Researcher: The target is a nuclear transport factor 2 family protein from Hydrogenophaga sp., possibly just one domain of it: MDTLLQAEQLRADCLIRRDLEALRDMLCDDLFYIHATGIRHNKSQLLSFLENGPQFLTVGVTDPVSCLSGEYGVVTGGLQMSILRRGEAMPSLVSSWMSQIWIRSAESTCGWRLKVFQSTRQVFQDA

The starting binder is a nanobody, numbered sequentially along its chain: QVQLQESGGGLVQAGGSLRLSCAASGNTFLTKNMGWYRQAPGKEREFVAAIISSGYTIYADSVKGRFTISRDNAKNTVYLQMNSLKPEDTAVYYCASLDTLYWGQGTQVTVSS

Backbone model:
Amino acid sequence: MDTLLQAEQLRADCLIRRDLEALRDMLCDDLFYIHATGIRHNKSQLLSFLENGPQFLTVGVTDPVSCLSGEYGVVTGGLQMSILRRGEAMPSLVSSWMSQIWIRSAESTCGWRLKVFQSTRQVFQDA
Amino acid sequence: QVQLQESGGGLVQAGGSLRLSCAASGNTFLTKNMGWYRQAPGKEREFVAAIISSGYTIYADSVKGRFTISRDNAKNTVYLQMNSLKPEDTAVYYCASLDTLYWGQGTQVTVSS
Repeated sequence: MDTLLQAEQLRADCLIRRDLEALRDMLCDDLFYIHATGIRHNKSQLLSFLENGPQFLTVGVTDPVSCLSGEYGVVTGGLQMSILRRGEAMPSLVSSWMSQIWIRSAESTCGWRLKVFQSTRQVFQDA
Repeated sequence: QVQLQESGGGLVQAGGSLRLSCAASGNTFLTKNMGWYRQAPGKEREFVAAIISSGYTIYADSVKGRFTISRDNAKNTVYLQMNSLKPEDTAVYYCASLDTLYWGQGTQVTVSS
């Protein structure tokens, strides 16, 4: 898995499968993660939240753009998710814009570790 | 517009089994991420089961171990095998795309005690 966009796809798949060991491997120890709700998590907080939190049914990335510079990779794009939150009968559709900073890591199975993730709910303007 | 056709519902005694089918009609194809939902009278529609493109399956806690979702790509069909049925499973069952939440017309399942 040599491309940055493949690392992002693996992250999405791991969210759906709730594969916390794989997620732990692809996250920087100093992770800065901002959910679309505005809640901020570090690495241990995010993993604990995912362990007992929502079930991601689908995670789709739209129009992704990647930019590589030395050890850093930047991914931007749309993020479309269907999420079944704990205690809710129906999933929510969540559309957001996201930006991510990844660091190259020879020790990571996918060759990258996520350092910064931030997403913001999409707002659609009327014409 | 995706058109989905559910079938296989009916009346069954508690403890019995039914298999629901969901097929796309016309020139419509099932999406890679499909699921089943249900709505009992006077209640909100609720998630039952999902199958995603990798073949990974997800179940609501209320049906784990009793229901099995599967798909046959050659037949463009998704199935819900329902075993050990309870009166609480009585509902209209809907097949849906998980990405858009577009629904079929539903099939009635009635479980008598």

How does it sit?

Modeller: The structures and outcomes are all computed, with no affinity measurements behind them. The binder's CDR2 meets target Ile16 and Arg17 on a helix, and Gln55 and Leu57 on a strand. CDR1 touches target Thr58, as does CDR3, which also reaches Ser82 and Leu93. Framework residues cover target Leu57, Leu84 and the loop from Ala89 to Pro91. This design is our first baseline.

Researcher: In the binder, CDR2's Tyr56 lies against target Ile16 and Arg17, and CDR3's Asp99 hydrogen-bonds to target Thr58. Does Y56F/D99N sacrifice binding strength?

Modeller: No, predicted strength is about preserved, and the baseline stays. Phe56 keeps the tyrosine's contacts, while Asn99 only grazes target Thr58 and Leu93. Neither the hydroxyl nor that hydrogen bond seems essential here.

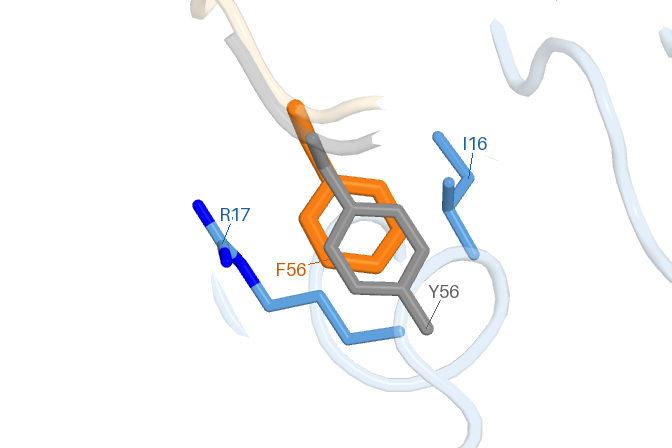
Y56F beside target Ile16 and Arg17, with the old side chain gray, the new one orange and target residues blue. Dashes in these pictures mark polar contacts in a single prediction; only those that persist from model to model count as bonds in the text.

Researcher: Binder Leu98, in CDR3, touches target Thr58 and makes a backbone hydrogen bond to Ser82. Is Y56G/L98F an improvement?

Modeller: No, a large predicted regression, with no reliable pose. Glycine removes the ring from the target helix and phenylalanine may crowd the strands, so either could be responsible.

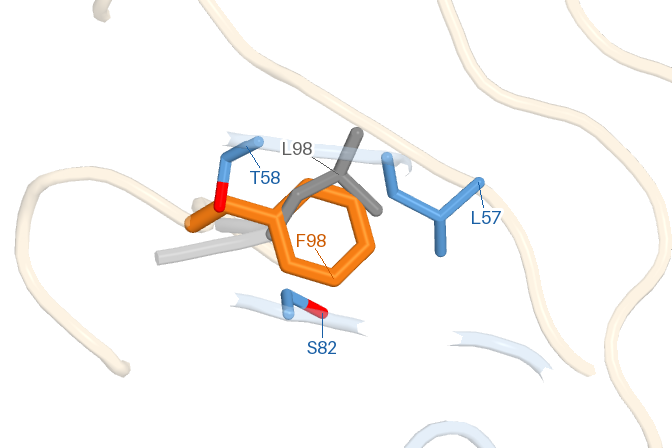
L98F laid onto the earlier design's pose, with target Leu57, Thr58 and Ser82.

Researcher: CDR2's Ile58 rests on target Gln55 and Leu57, and CDR3's Leu101 on target Leu93. Is I58M/L101Y worth synthesizing for tighter binding?

Modeller: No, it is predicted to bind far worse, and its placement is uncertain. Flexible methionine may fit less snugly than branched isoleucine, or tyrosine's hydroxyl may suit a greasy patch poorly.

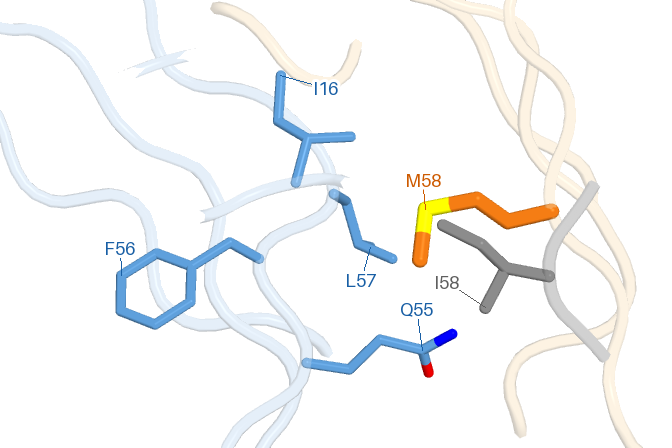
I58M with target Ile16, Gln55, Phe56 and Leu57.

Researcher: CDR1's Thr31 has no steady target contact. How is binding affected by T31V/L101F, which also replaces the leucine against target Leu93?

Modeller: Hardly at all in the prediction, so the baseline stands. Val31 makes no lasting contact either, and Phe101 still meets target Leu93. A nonpolar ring appears to be tolerated there.

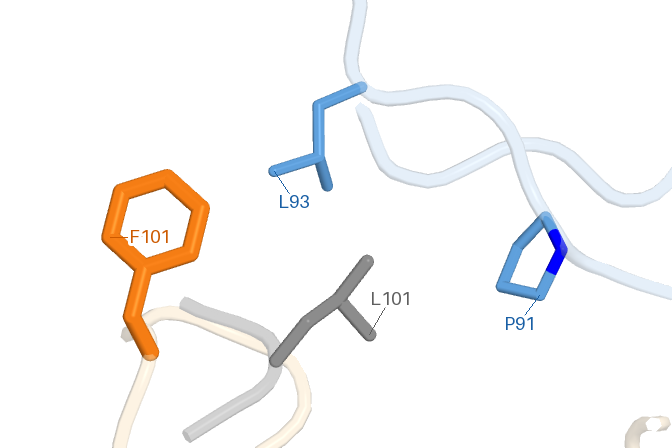
L101F with target Pro91 and Leu93.

Researcher: L98N/D99H changes both CDR3 residues that contact target Thr58. Does it retain less affinity than the baseline?

Modeller: Yes, far less is predicted, and no convincing pose emerges. Asparagine puts a polar amide where leucine packed, and histidine replaces an acid with a ring. Their effects can't be separated.

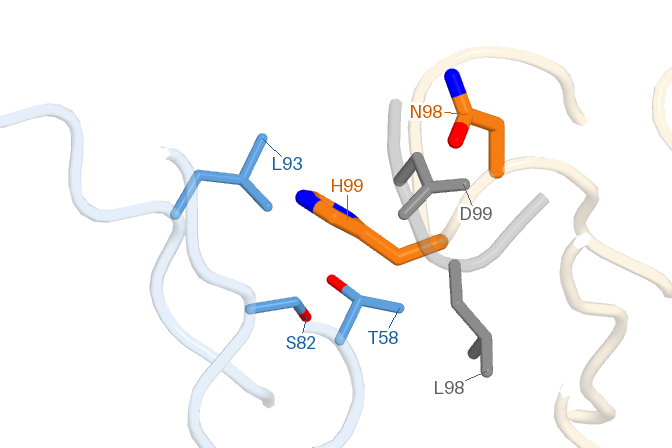
L98N/D99H laid onto the earlier design's pose, with target Thr58, Ser82 and Leu93.

Researcher: Does L98I/D99E, at the same pair beside target Thr58, sacrifice strength?

Modeller: No, predicted strength improves, and this mutant becomes the baseline. Ile98 contacts target Leu57 and Thr58, and Glu99 lies against Thr58. The hydrogen bonds these positions made no longer appear, so better packing may account for the gain, from either substitution or both.

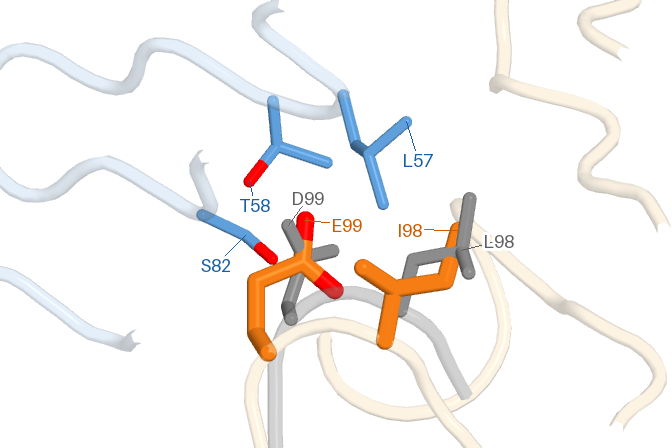
L98I/D99E with target Leu57, Thr58 and Ser82.

Researcher: Back in CDR2, Tyr56 covers the target helix and Ile58 the strand. Is Y56W/I58R an improvement?

Modeller: No, predicted binding falls sharply, with no dependable pose. Tryptophan may be too bulky, and arginine brings charge to the nonpolar target Leu57.

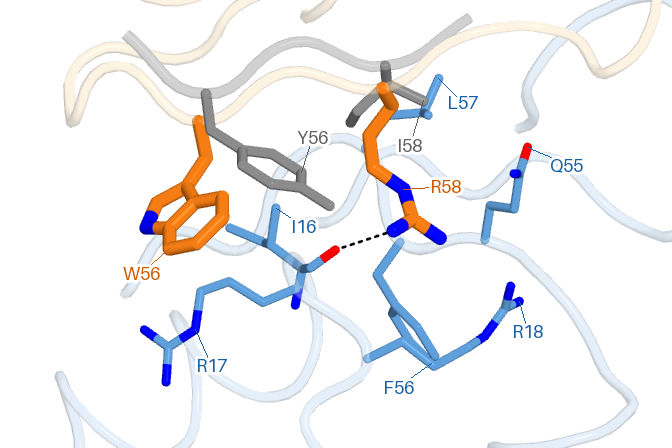
Y56W/I58R with target Ile16, Arg17, Arg18, Gln55, Phe56 and Leu57.

Researcher: Is Y56R/I58L, at those same helix and strand contacts, worth making?

Modeller: No, it is expected to bind much worse, and its position is unresolved. Arg56 could be repelled by target Arg17, while leucine moves the side-chain branch that lay against the strand.

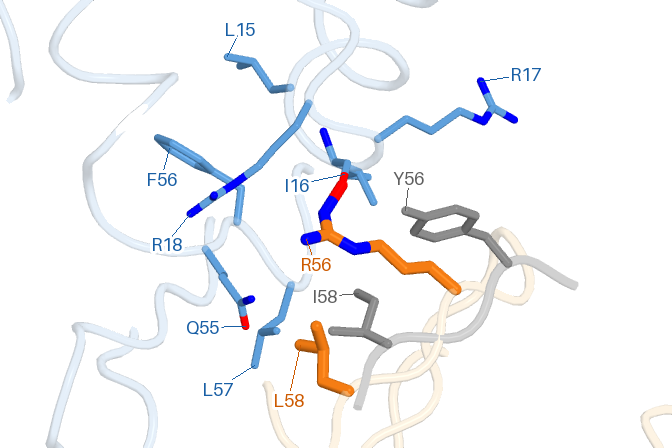
Y56R/I58L with target Leu15 through Arg18 and Gln55 through Leu57.

Researcher: Binder Ile58 and Ile98 both touch target Leu57. What does I58L/I98L do to binding?

Modeller: It weakens it greatly in the prediction, leaving no trustworthy pose. The starting design accommodated Leu98, so suspicion falls on Leu58. Shape may matter there even when size and greasiness are unchanged.

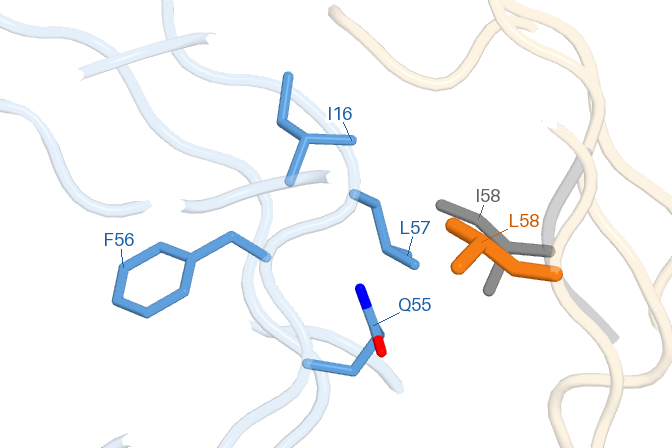
I58L with target Ile16, Gln55, Phe56 and Leu57.

Researcher: CDR1's Thr28 makes no steady contact, while Ile98 meets target Leu57 and Thr58. Does T28I/I98L retain less affinity?

Modeller: No, it is predicted to hold more, and becomes the baseline, carrying T28I/D99E relative to the start. Leu98 touches the same target residues and Ile28 has no stable contact, so the contacts don't explain the gain. It does strengthen the case against I58L in the previous mutant.

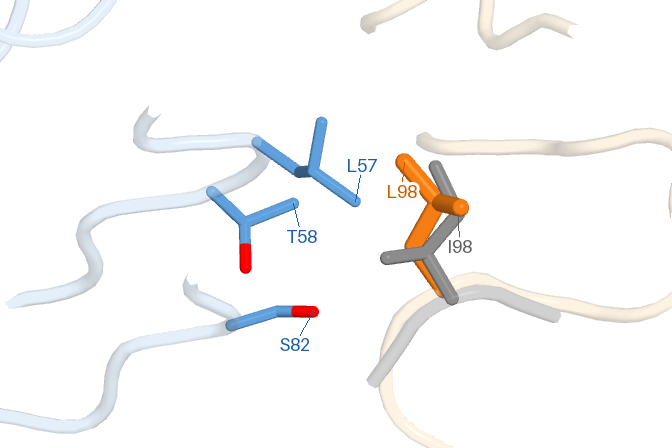
I98L with target Leu57, Thr58 and Ser82.

Researcher: Y56W/I58F enlarges the CDR2 residues on target Ile16, Arg17, Gln55 and Leu57. Does that sacrifice strength?

Modeller: Yes, predicted strength drops steeply, and the binder can't be placed with confidence. Larger rings side by side may overfill the space along the helix and strand.

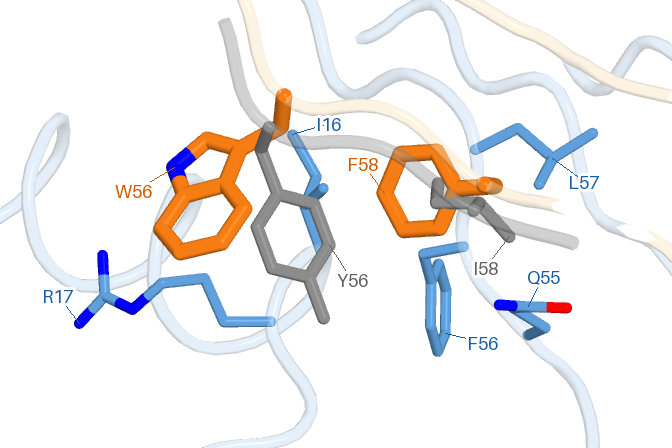
Y56W/I58F with target Ile16, Arg17, Gln55, Phe56 and Leu57.

Researcher: Does Y56K/I58V improve on the tyrosine and isoleucine at those contacts?

Modeller: No, it is a large computed regression without a reliable pose. Lysine puts positive charge near target Arg17, and valine keeps isoleucine's branching but shortens its reach toward the strand. Either might hurt.

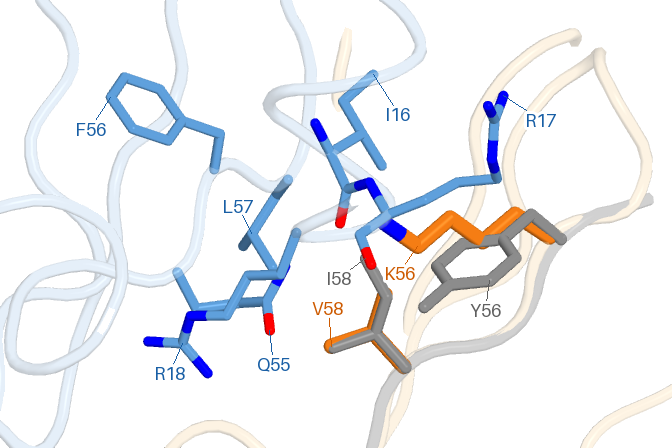
Y56K/I58V laid onto the earlier design's pose, with target Ile16 through Arg18 and Gln55 through Leu57.

Researcher: CDR2's Ile52 shares target Ile16 with Tyr56. Is I52L/Y56V worth synthesizing?

Modeller: No, it probably binds far worse, with no clear pose predicted. Valine likely can't cover the helix as a ring does, though the reshaped residue 52 may contribute.

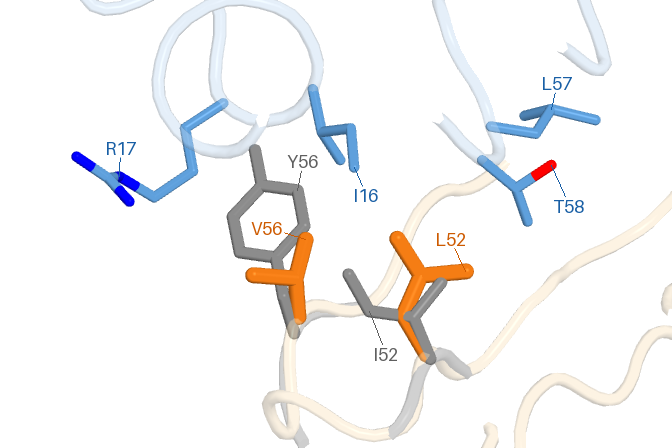
I52L/Y56V laid onto the earlier design's pose, with target Ile16, Arg17, Leu57 and Thr58.

Researcher: In this baseline, Glu99 only brushes target Thr58 and Leu93, and Tyr56 remains on the helix. How is binding affected by Y56F/E99N?

Modeller: Very negatively, by prediction. Yet Phe56 and Asn99 keep much the same contacts, and binder Leu101 gains target Pro91, so the contacts offer no explanation. Phe56 with Asn99 merely matched the starting design, and this baseline is stronger. Glutamate may contribute more than its light touch suggests.

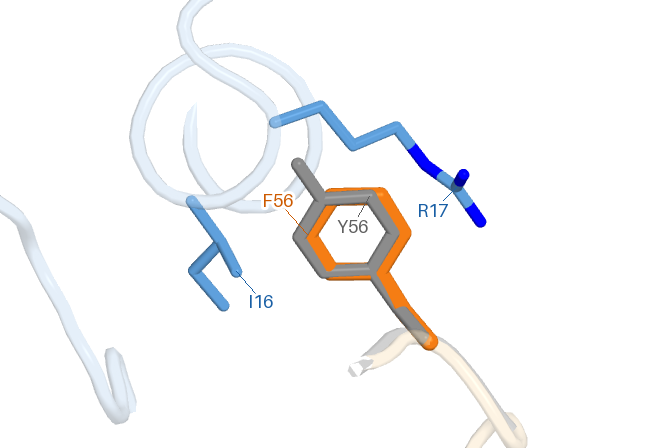
Y56F with target Ile16 and Arg17.

Researcher: CDR1's Asn33 rests on target Thr58. Does N33S/Y56F, which also alters the ring on the helix, retain less affinity?

Modeller: Yes, much less is expected, and the pose becomes uncertain. Phe56 kept its contacts in earlier mutants, so the shorter Ser33 may be failing to reach target Thr58, though it isn't tested alone.

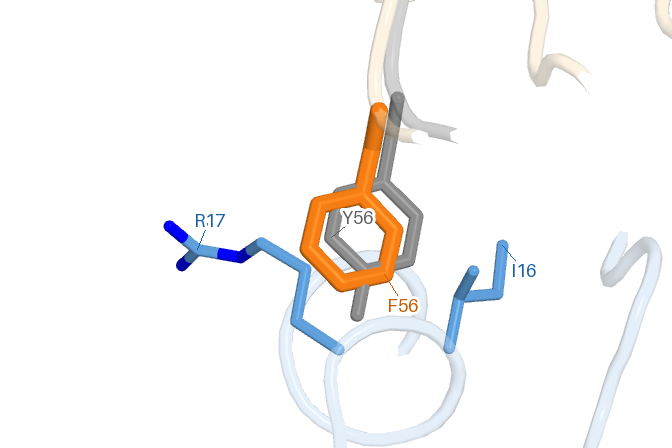
Y56F with target Ile16 and Arg17.

Researcher: Binder Ile58 touches target Gln55 and Leu57, and Leu98 touches Leu57 and Thr58. Does I58F/L98I sacrifice strength?

Modeller: Yes, a great deal in the prediction. Ile98 keeps the leucine's packing partners, while Phe58 meets target Ile16, Phe56 and Leu57 and loses Gln55. Ile98 appeared in an earlier baseline, so the ring is the likelier cause, perhaps because it fits the strand differently.

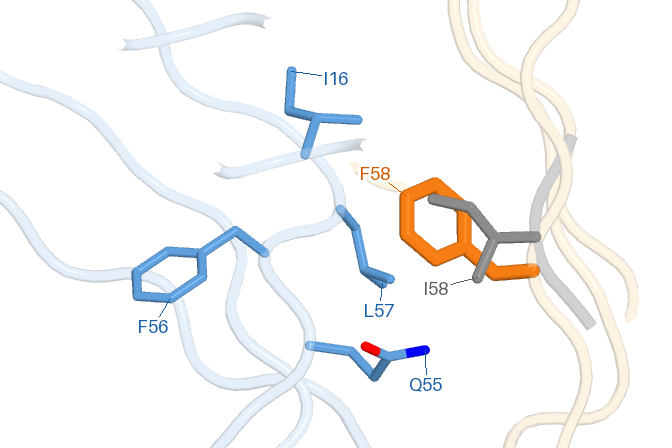
I58F with target Ile16, Gln55, Phe56 and Leu57.

Researcher: Binder Ile52 contacts target Ile16, and Leu101 contacts target Leu93. Is I52V/L101F an improvement?

Modeller: Yes, a predicted improvement, and it becomes the baseline. Val52 leaves target Ile16 and just skims Leu57, while Phe101 spreads across target Met90, Pro91 and Leu93. That broader nonpolar contact could explain the gain, but L101F brought none alongside T31V, so Val52 or the other accumulated changes may matter.

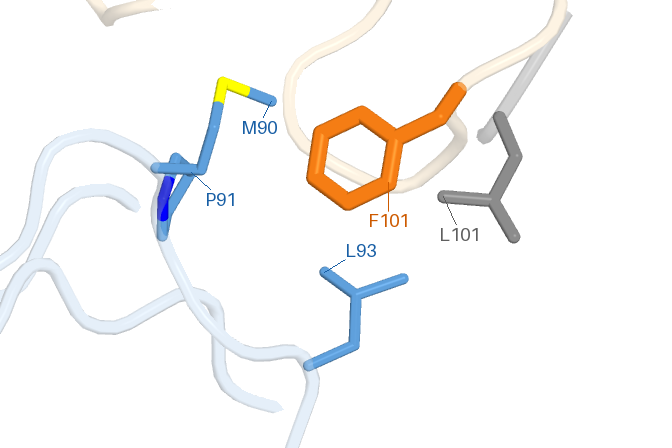
L101F with target Met90, Pro91 and Leu93.

Researcher: Which design is best overall?

Modeller: That last mutant, T28I/I52V/D99E/L101F relative to the start. It is predicted to bind far better than the starting design, with moderate confidence in the interface. Its sequence is: QVQLQESGGGLVQAGGSLRLSCAASGNIFLTKNMGWYRQAPGKEREFVAAIVSSGYTIYADSVKGRFTISRDNAKNTVYLQMNSLKPEDTAVYYCASLETFYWGQGTQVTVSS

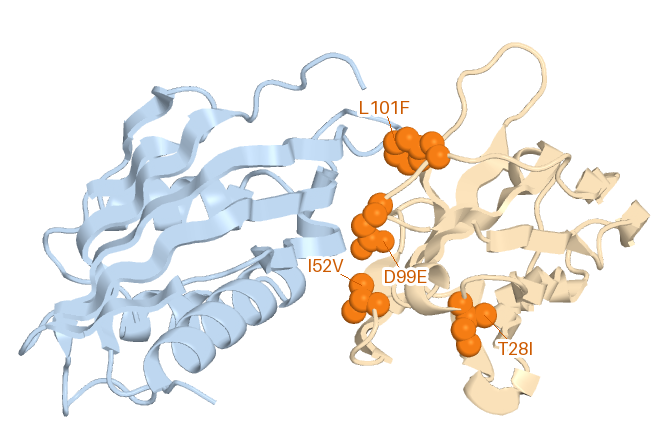
The whole final complex, target pale blue and binder pale orange, with side chains that differ from the start as orange spheres.

Researcher: What does this target want from a binder?

Modeller: The predictions favor nonpolar packing with a close match of shape. In CDR2, they favor Tyr56 over target Ile16 and Arg17, and Ile58 on target Gln55 and Leu57. Phenylalanine can keep the contacts at 56 but brings no evident gain, and the smaller valine suits 52 in the best design.

In CDR3, they favor leucine or isoleucine at 98 against target Leu57 and Thr58, glutamate at 99, and phenylalanine at 101 over target Met90, Pro91 and Leu93. CDR1's Asn33 is best kept on target Thr58, while Ile28 has no evident interface role.

The framework carries much of the interface, although no mutant probes it. Binder Tyr37, Glu44, Arg45, Glu46 and Trp103 meet the target loop, and Phe47 covers target Leu57 and Leu84 while forming a backbone hydrogen bond with Ala89.

The predictions disfavor any tested replacement of binder Ile58, even leucine or valine. They also disfavor small, positively charged or oversized residues at 56, and asparagine or phenylalanine at 98. Every substitution comes paired with another, so these individual preferences remain inferences.